# Designing a minibinder against a strand edge of THEM4

The site on acyl-coenzyme A thioesterase THEM4 posed a mixed chemical problem. An exposed strand offered backbone hydrogen bonds, while acidic side chains, histidines and nonpolar patches lay close together around it. An 86-residue minibinder had to accommodate them all.

Target sequence: MTRHEEHLTPFAHAASNRCFGCGPANPTGLHLEFFLAPDGSVVSLPVVADTFEGHPGYLHGGIIATLLDEAMSKAVRTTGRRSMTRKMEIEYLRPVPSGAPLRIEGRILRAEERKVWVEARILNAEDKLLAHAKGLFIEVPTESRKHGRPEDRPAAGNAT

Starting binder: QKVKVKIRDTKGKGKTYVTVLIRPGGRVFVKRFRFKKRVSRKKIKRAILRFVKKNPRRIFKLPPNSPKAKKLLAELKAEIEKVFNQ

A model of the two together, with the target as the first chain:
Amino acid sequence: MTRHEEHLTPFAHAASNRCFGCGPANPTGLHLEFFLAPDGSVVSLPVVADTFEGHPGYLHGGIIATLLDEAMSKAVRTTGRRSMTRKMEIEYLRPVPSGAPLRIEGRILRAEERKVWVEARILNAEDKLLAHAKGLFIEVPTESRKHGRPEDRPAAGNAT
Amino acid sequence: QKVKVKIRDTKGKGKTYVTVLIRPGGRVFVKRFRFKKRVSRKKIKRAILRFVKKNPRRIFKLPPNSPKAKKLLAELKAEIEKVFNQ
Repeated sequence: MTRHEEHLTPFAHAASNRCFGCGPANPTGLHLEFFLAPDGSVVSLPVVADTFEGHPGYLHGGIIATLLDEAMSKAVRTTGRRSMTRKMEIEYLRPVPSGAPLRIEGRILRAEERKVWVEARILNAEDKLLAHAKGLFIEVPTESRKHGRPEDRPAAGNAT
Repeated sequence: QKVKVKIRDTKGKGKTYVTVLIRPGGRVFVKRFRFKKRVSRKKIKRAILRFVKKNPRRIFKLPPNSPKAKKLLAELKAEIEKVFNQ
């Protein structure tokens, strides 16, 4: 199956999630939708509005960083781990247009104890690489429930 | 919403890219179209409808003439019409 046609598994996002990147409850956020691909990577296929521009016609560099960070975080989440970004290195290779279809990919490179190394990419509709990041995420310990919020996870899909 | 359609022209290139997300239950089917020139919304709608009619097995993972596939196809066509008539 080519990248032109895919069967993806959506992530369920908690209705109370206020994350700027993916949270349904953040009224001014990006509301990114993520999917689990069959190869274990995560994918988002957004069109990001011009209200998130830096230079006219192009996304702000901080918004690009948010897109990459969200993809890497979701990739870690596929292992059941909760984590926080320790560091991220970003390459801004080409301008990322507002209002155009994007493909954002995240995948785990390796994991070692509490450390998870991850990469993310932003591609345009011609599959040209626009931005790339590598990151180190640190698993956070399981803690007692706080504020009652459930965690994001890949949806199980329709069983029937 | 059972269908989302994202249409964009490339900056200065005269190409049109279309991403269609179809949610037939559980899993999402994604189809991307690449047109080497600018195309009207009417032509885009026709291409999507043609693809959906010809490929029910790929989209729904069901036999094409099964009652469930026929019902899903009818619903999907209606949703596509709604998207383009808004």

All structures and outcomes here were computed, and none was confirmed by experiment. Each variant was made from the incumbent, the best binder up to that point, and compared with it.

## 1. Arg57Asp

Binder Arg57, in helix 2, had no consistent target contact. Arg57Asp was predicted to be unfavorable for binding and was dropped. The variant could not be placed reliably, and the contacts did not explain why.

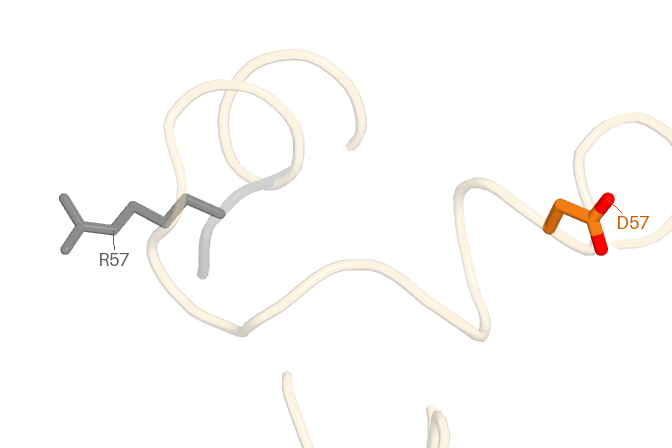
Arg57Asp overlaid on the earlier pose, with the old side chain gray, the new one orange and no target residue (blue in other close-ups) near enough to draw. The close-ups each come from a single predicted structure, whose polar contacts are dashed; a bond that most other predictions lack is treated as absent in the text.

## 2. Arg32Phe

In strand 3, binder Arg32 hydrogen-bonded to the backbones of target Arg3 and His4 and formed a salt bridge with Asp127, but lay near Arg103. After Arg32Phe, the binder showed a predicted gain in affinity and became the incumbent. The new residue kept the His4 bond and packed against target Arg3, His4, Glu6 and Leu45. This packing and relief of charge repulsion probably outweighed the lost polar contacts.

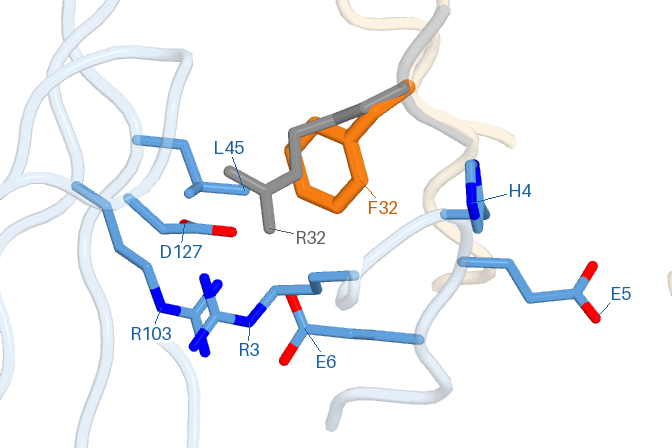
Arg32Phe among target Arg3, His4, Glu6, Leu45, Arg103 and Asp127.

## 3. Phe29Leu

Binder Phe29, in strand 3, rested against target Glu5 and His7. Introducing Phe29Leu was predicted to lower binding sharply, so phenylalanine stayed. No dependable complex emerged, suggesting that a branched aliphatic group could not stand in for the flat ring.

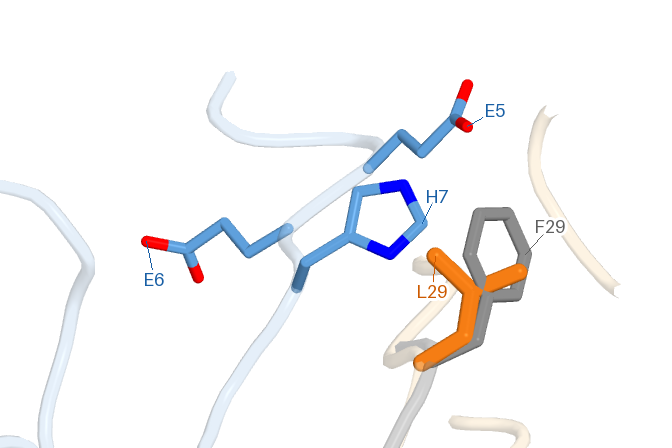
Phe29Leu beside target Glu5, Glu6 and His7.

## 4. Phe29Ser

Phe29Ser exchanged the same ring over target Glu5 and His7 for a small polar group. Modelled binding was far down against the incumbent, which stood. The binding mode was again unresolved, plausibly because serine offered little packing surface.

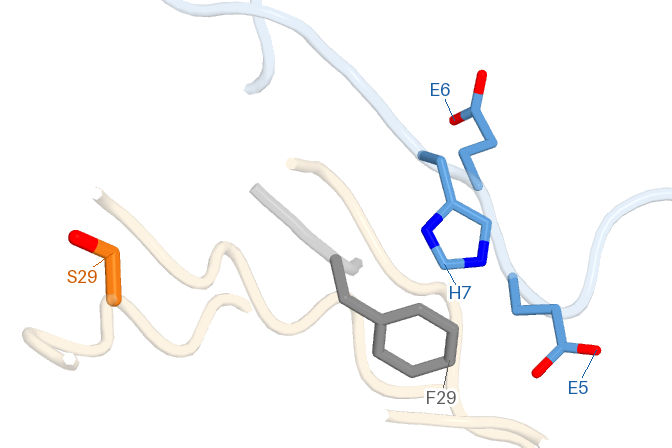
Phe29Ser overlaid on the earlier pose, with target Glu5, Glu6 and His7.

## 5. Val28Ala

Binder Val28, in strand 3, paired its backbone with target Leu8 and touched Pro10 and Phe35. Applied to the incumbent, Val28Ala favored predicted binding and was kept. Alanine preserved those contacts and added packing against target Leu8, perhaps because its smaller size let the strands settle together.

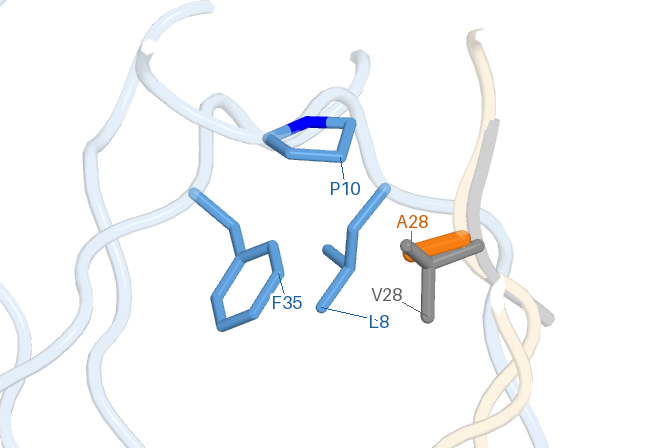
Val28Ala with target Leu8, Pro10 and Phe35.

## 6. Lys61Tyr

Binder Lys61 reached from a loop to lie against target His7. The complex bearing Lys61Tyr was predicted to be much looser than the incumbent's, and lysine stayed. The variant had no trustworthy placement, possibly because a bulky ring fitted poorly where a flexible chain had been.

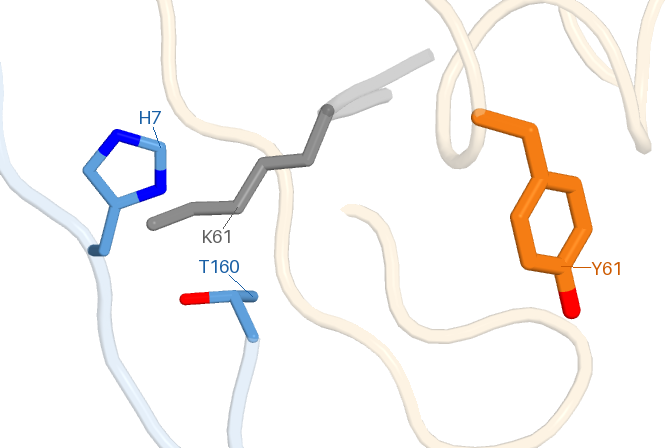
Lys61Tyr overlaid on the earlier pose, near target His7 and Thr160.

## 7. Arg27Lys

Arg27, in a binder loop, grazed target Leu8, Pro10 and Asn158. Arg27Lys was computed to be favorable for binding and was carried forward. Lysine only brushed target Leu8, Thr9 and Pro10, and binder Lys15 lost its salt bridge to target Glu126. These changes left the gain unexplained.

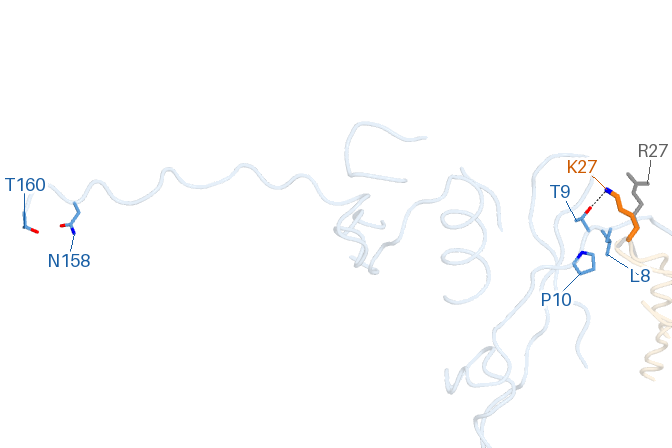
Arg27Lys near target Leu8, Thr9, Pro10 and Asn158.

## 8. Gly12Phe

Binder Gly12, in strand 1, made only slight contact with target Gly99. After Gly12Phe, the binder gained predicted affinity and took over as incumbent. The ring lay against target Pro97 and Ala100, and binder Thr10 met target Pro101, although binder Lys11 lost its backbone bond to target Gly99. Covering this largely nonpolar loop was the likely benefit.

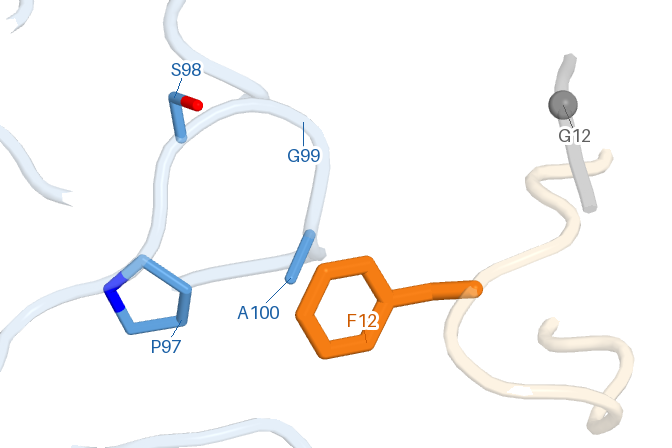
Gly12Phe with target Pro97 through Ala100, the old binder overlaid on the new pose.

## 9. Phe32Arg

Binder Phe32 now contacted target Arg3 through Glu6, as well as Leu45. Introducing the reversion Phe32Arg was expected to lower binding, and it was discarded. Arginine kept the backbone bond to target His4 but again approached Arg103, supporting the inference that positive charge was costly here.

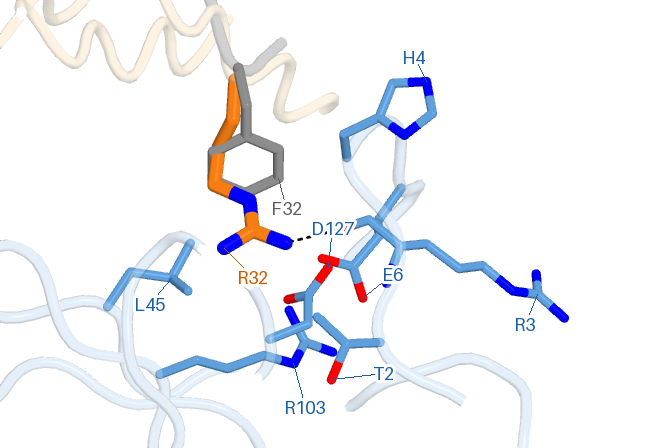
Phe32Arg among target Arg3, His4, Leu45, Arg103 and Asp127.

## 10. Phe29Tyr

Phe29Tyr added a hydroxyl to the binder ring lying on target Glu5 and His7. Predicted binding was about flat against the incumbent, which was retained. Tyrosine kept both contacts and hydrogen-bonded to target Glu5, so the ring appeared to matter more than the extra bond.

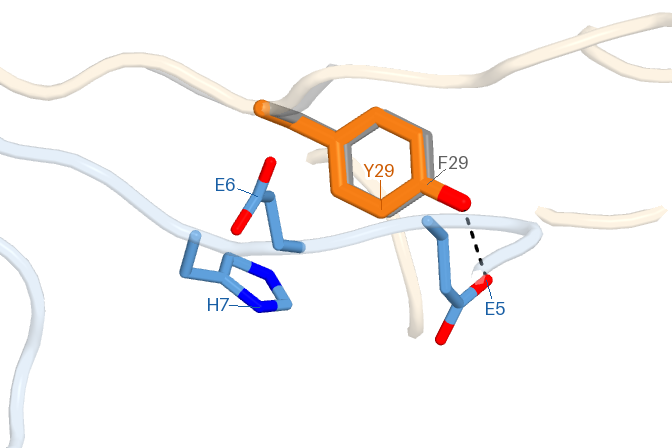
Phe29Tyr beside target Glu5, Glu6 and His7.

## 11. Gly25Ile

Binder Gly25 sat in the loop between strands 2 and 3, without lasting target contact. Applied to the incumbent, Gly25Ile strongly disfavored modelled binding and was dropped. No reliable arrangement resulted. The turn may have needed backbone angles accessible to glycine but strained for isoleucine.

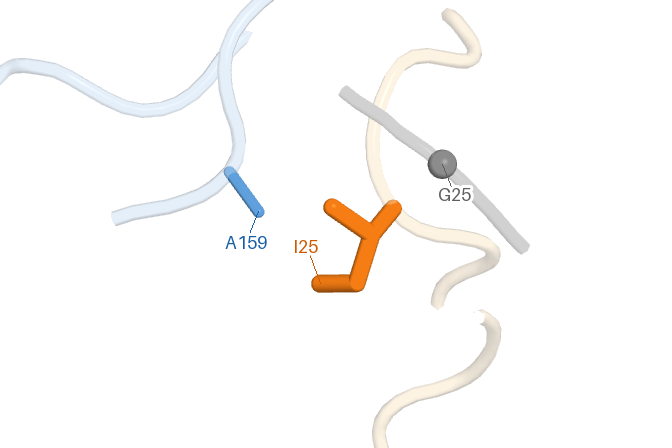
Gly25Ile overlaid on the earlier pose, near target Ala159.

## 12. Lys2Pro + Thr19Leu + Leu21Glu + Arg58Lys

Binder Lys2 (loop) and Thr19 (strand 2) had no regular target partners. Binder Leu21 (strand 2) touched target Phe35, while binder Arg58 (helix 2) made a salt bridge to target Glu5 and a backbone hydrogen bond to His7. The complex bearing all four replacements was predicted to be tighter, and this variant became the incumbent.

Binder Leu19 now met target Leu45, and binder Glu21 still touched target Phe35 despite the like charge of nearby Glu33. On the binder, Lys58 preserved arginine's contacts, Pro2 stayed unengaged and Lys31 regained a salt bridge to target Glu5. The new leucine packing may have helped, but no replacement was tested alone.

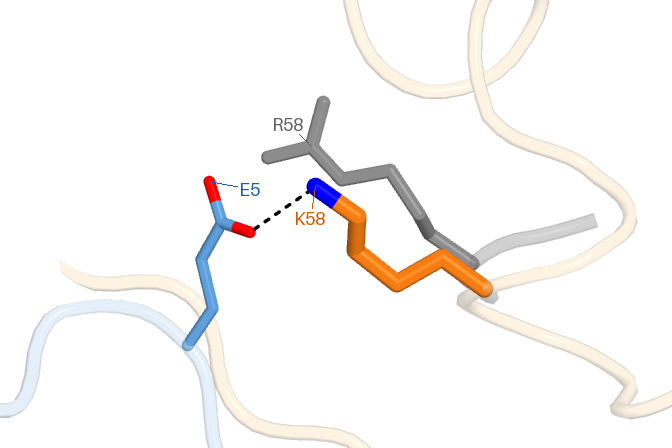
Arg58Lys beside target Glu5.

## 13. Lys61Gln

Binder Lys61 still leaned on target His7. Lys61Gln was predicted to be roughly neutral for binding and was not adopted. Glutamine maintained the contact, which, alongside the tyrosine result, suggested that a slender, flexible shape mattered more than charge.

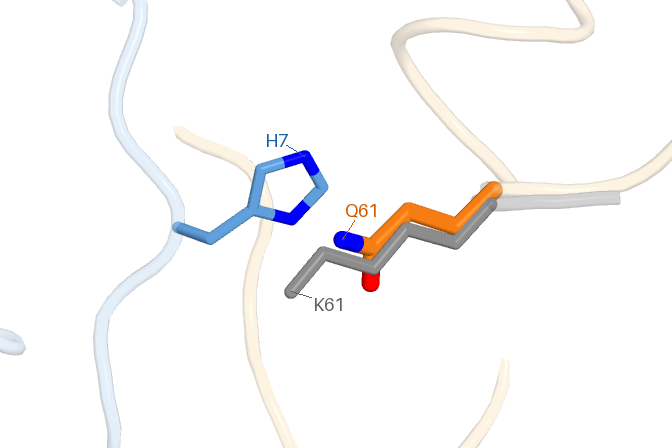
Lys61Gln beside target His7.

## 14. Pro64Ala

Binder Pro64 lay in a loop with no persistent target contact. After Pro64Ala, the binder showed approximate parity in predicted affinity with the incumbent, which remained. Alanine was equally unengaged, consistent with a position outside the interface.

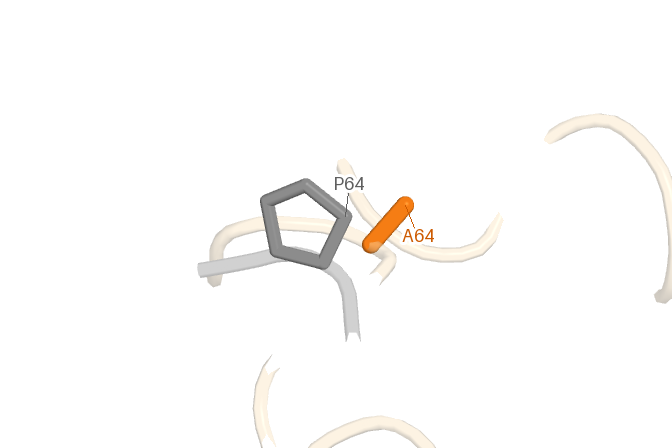
Pro64Ala, with no target residue near enough to draw.

## 15. Phe12Leu + Leu19Pro + Arg34Lys + Lys58Arg

Binder Phe12 covered target Pro97, Gly99 and Ala100, and binder Leu19 touched target Leu45. Binder Arg34 (strand 3) bonded to the backbone of target Ala125, while binder Lys58 engaged target Glu5 and His7. Introducing the four replacements was predicted to lower binding greatly, and none was kept. The complex was too uncertain to assign contacts. Proline, lacking a backbone amide hydrogen, may have disrupted strand 2, although its effect was not isolated.

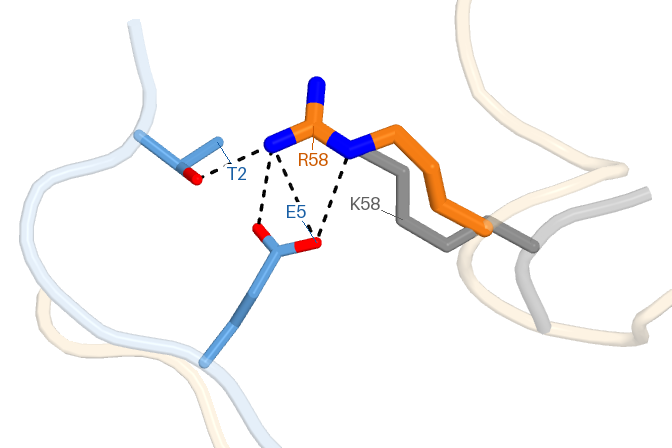
Lys58Arg with target Thr2 and Glu5.

## 16. Gln1Phe + Arg23Lys + Phe32Trp + Arg34Glu

The binder's terminal Gln1 skimmed target Thr160, and its Arg23 (strand 2) touched target Pro10. Binder Phe32 contacted target His4, Pro101 and Ala125, whose backbone also bonded to binder Arg34. With these replacements, computed binding was down against the incumbent, which stood.

Binder Trp32 kept the backbone bond to target His4 but packed against Met1 and Pro101. Binder Lys23 retained target Pro10, while binder Phe1 and Glu34 had no stable partners. An oversized ring or a carboxylate near the target's acidic loop could have contributed.

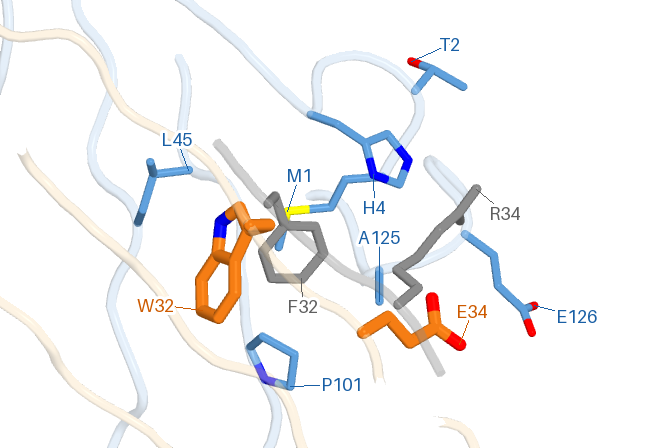
Phe32Trp + Arg34Glu with target Met1, His4, Pro101, Ala125 and Glu126.

## 17. Lys13Phe + Lys27Ile + Phe32Asn + Lys58Arg

Binder loop residues Lys13 and Lys27 lightly touched target Tyr58 and Leu8 through Pro10, respectively. Binder Phe32 lay against target His4, Pro101 and Ala125, and binder Lys58 engaged target Glu5 and His7. Applied to the incumbent, this set disfavored predicted binding and was dropped.

On the binder, Phe13 found no lasting partner, Ile27 reached target His7 and Arg58 preserved lysine's contacts. Binder Asn32 kept only the backbone bond to target His4, making lost ring packing a plausible but unproven cause.

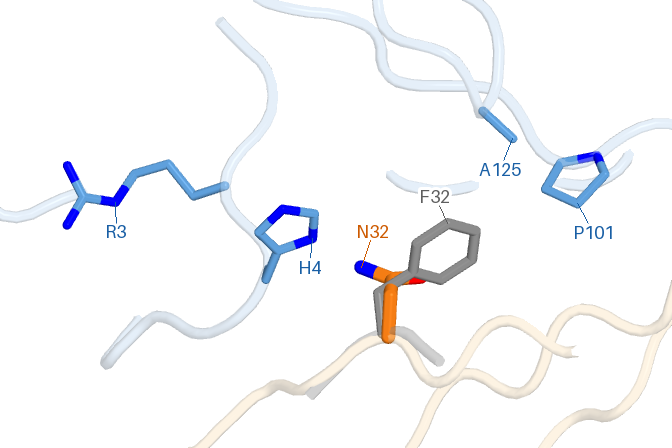
Phe32Asn with target Arg3, His4, Pro101 and Ala125.

## The final design and the target's preferences

Variant 12 was the best overall, with predicted binding far better than at the start. It carried Lys2Pro + Gly12Phe + Thr19Leu + Leu21Glu + Arg27Lys + Val28Ala + Arg32Phe + Arg58Lys.

Final binder: QPVKVKIRDTKFKGKTYVLVEIRPGGKAFVKFFRFKKRVSRKKIKRAILRFVKKNPRKIFKLPPNSPKAKKLLAELKAEIEKVFNQ

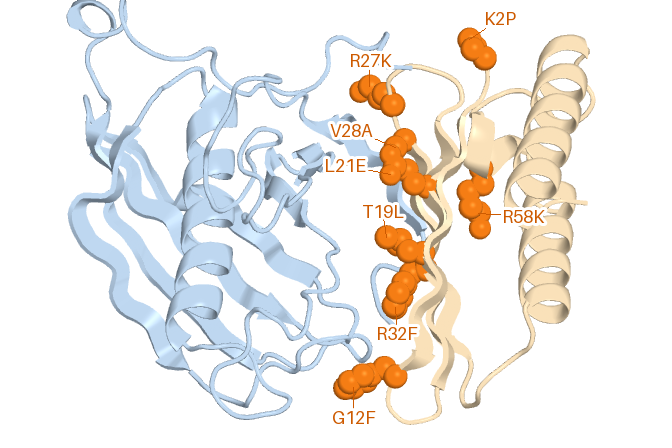
The final complex, with the target pale blue, the binder pale orange and side chains that differ from the start as orange spheres.

The predictions favored a binder strand whose positions 28, 30 and 32 paired with the backbones of target Leu8, Glu6 and His4. Along it, they preferred a small alanine at 28, phenylalanine or tyrosine at 29, and phenylalanine at 32. They also favored phenylalanine at binder position 12, over the target's Pro97 loop, and lysine over arginine at 27. Leucine at 19 and positive side chains at 31 and 58, facing target Glu5, belonged to the best interface but were not tested individually.

The predictions argued against binder arginine at 32, leucine or serine at 29, and tyrosine at 61, where lysine or glutamine sufficed. They also disfavored isoleucine at 25 and aspartate at 57, even though neither original residue had steadily contacted the target.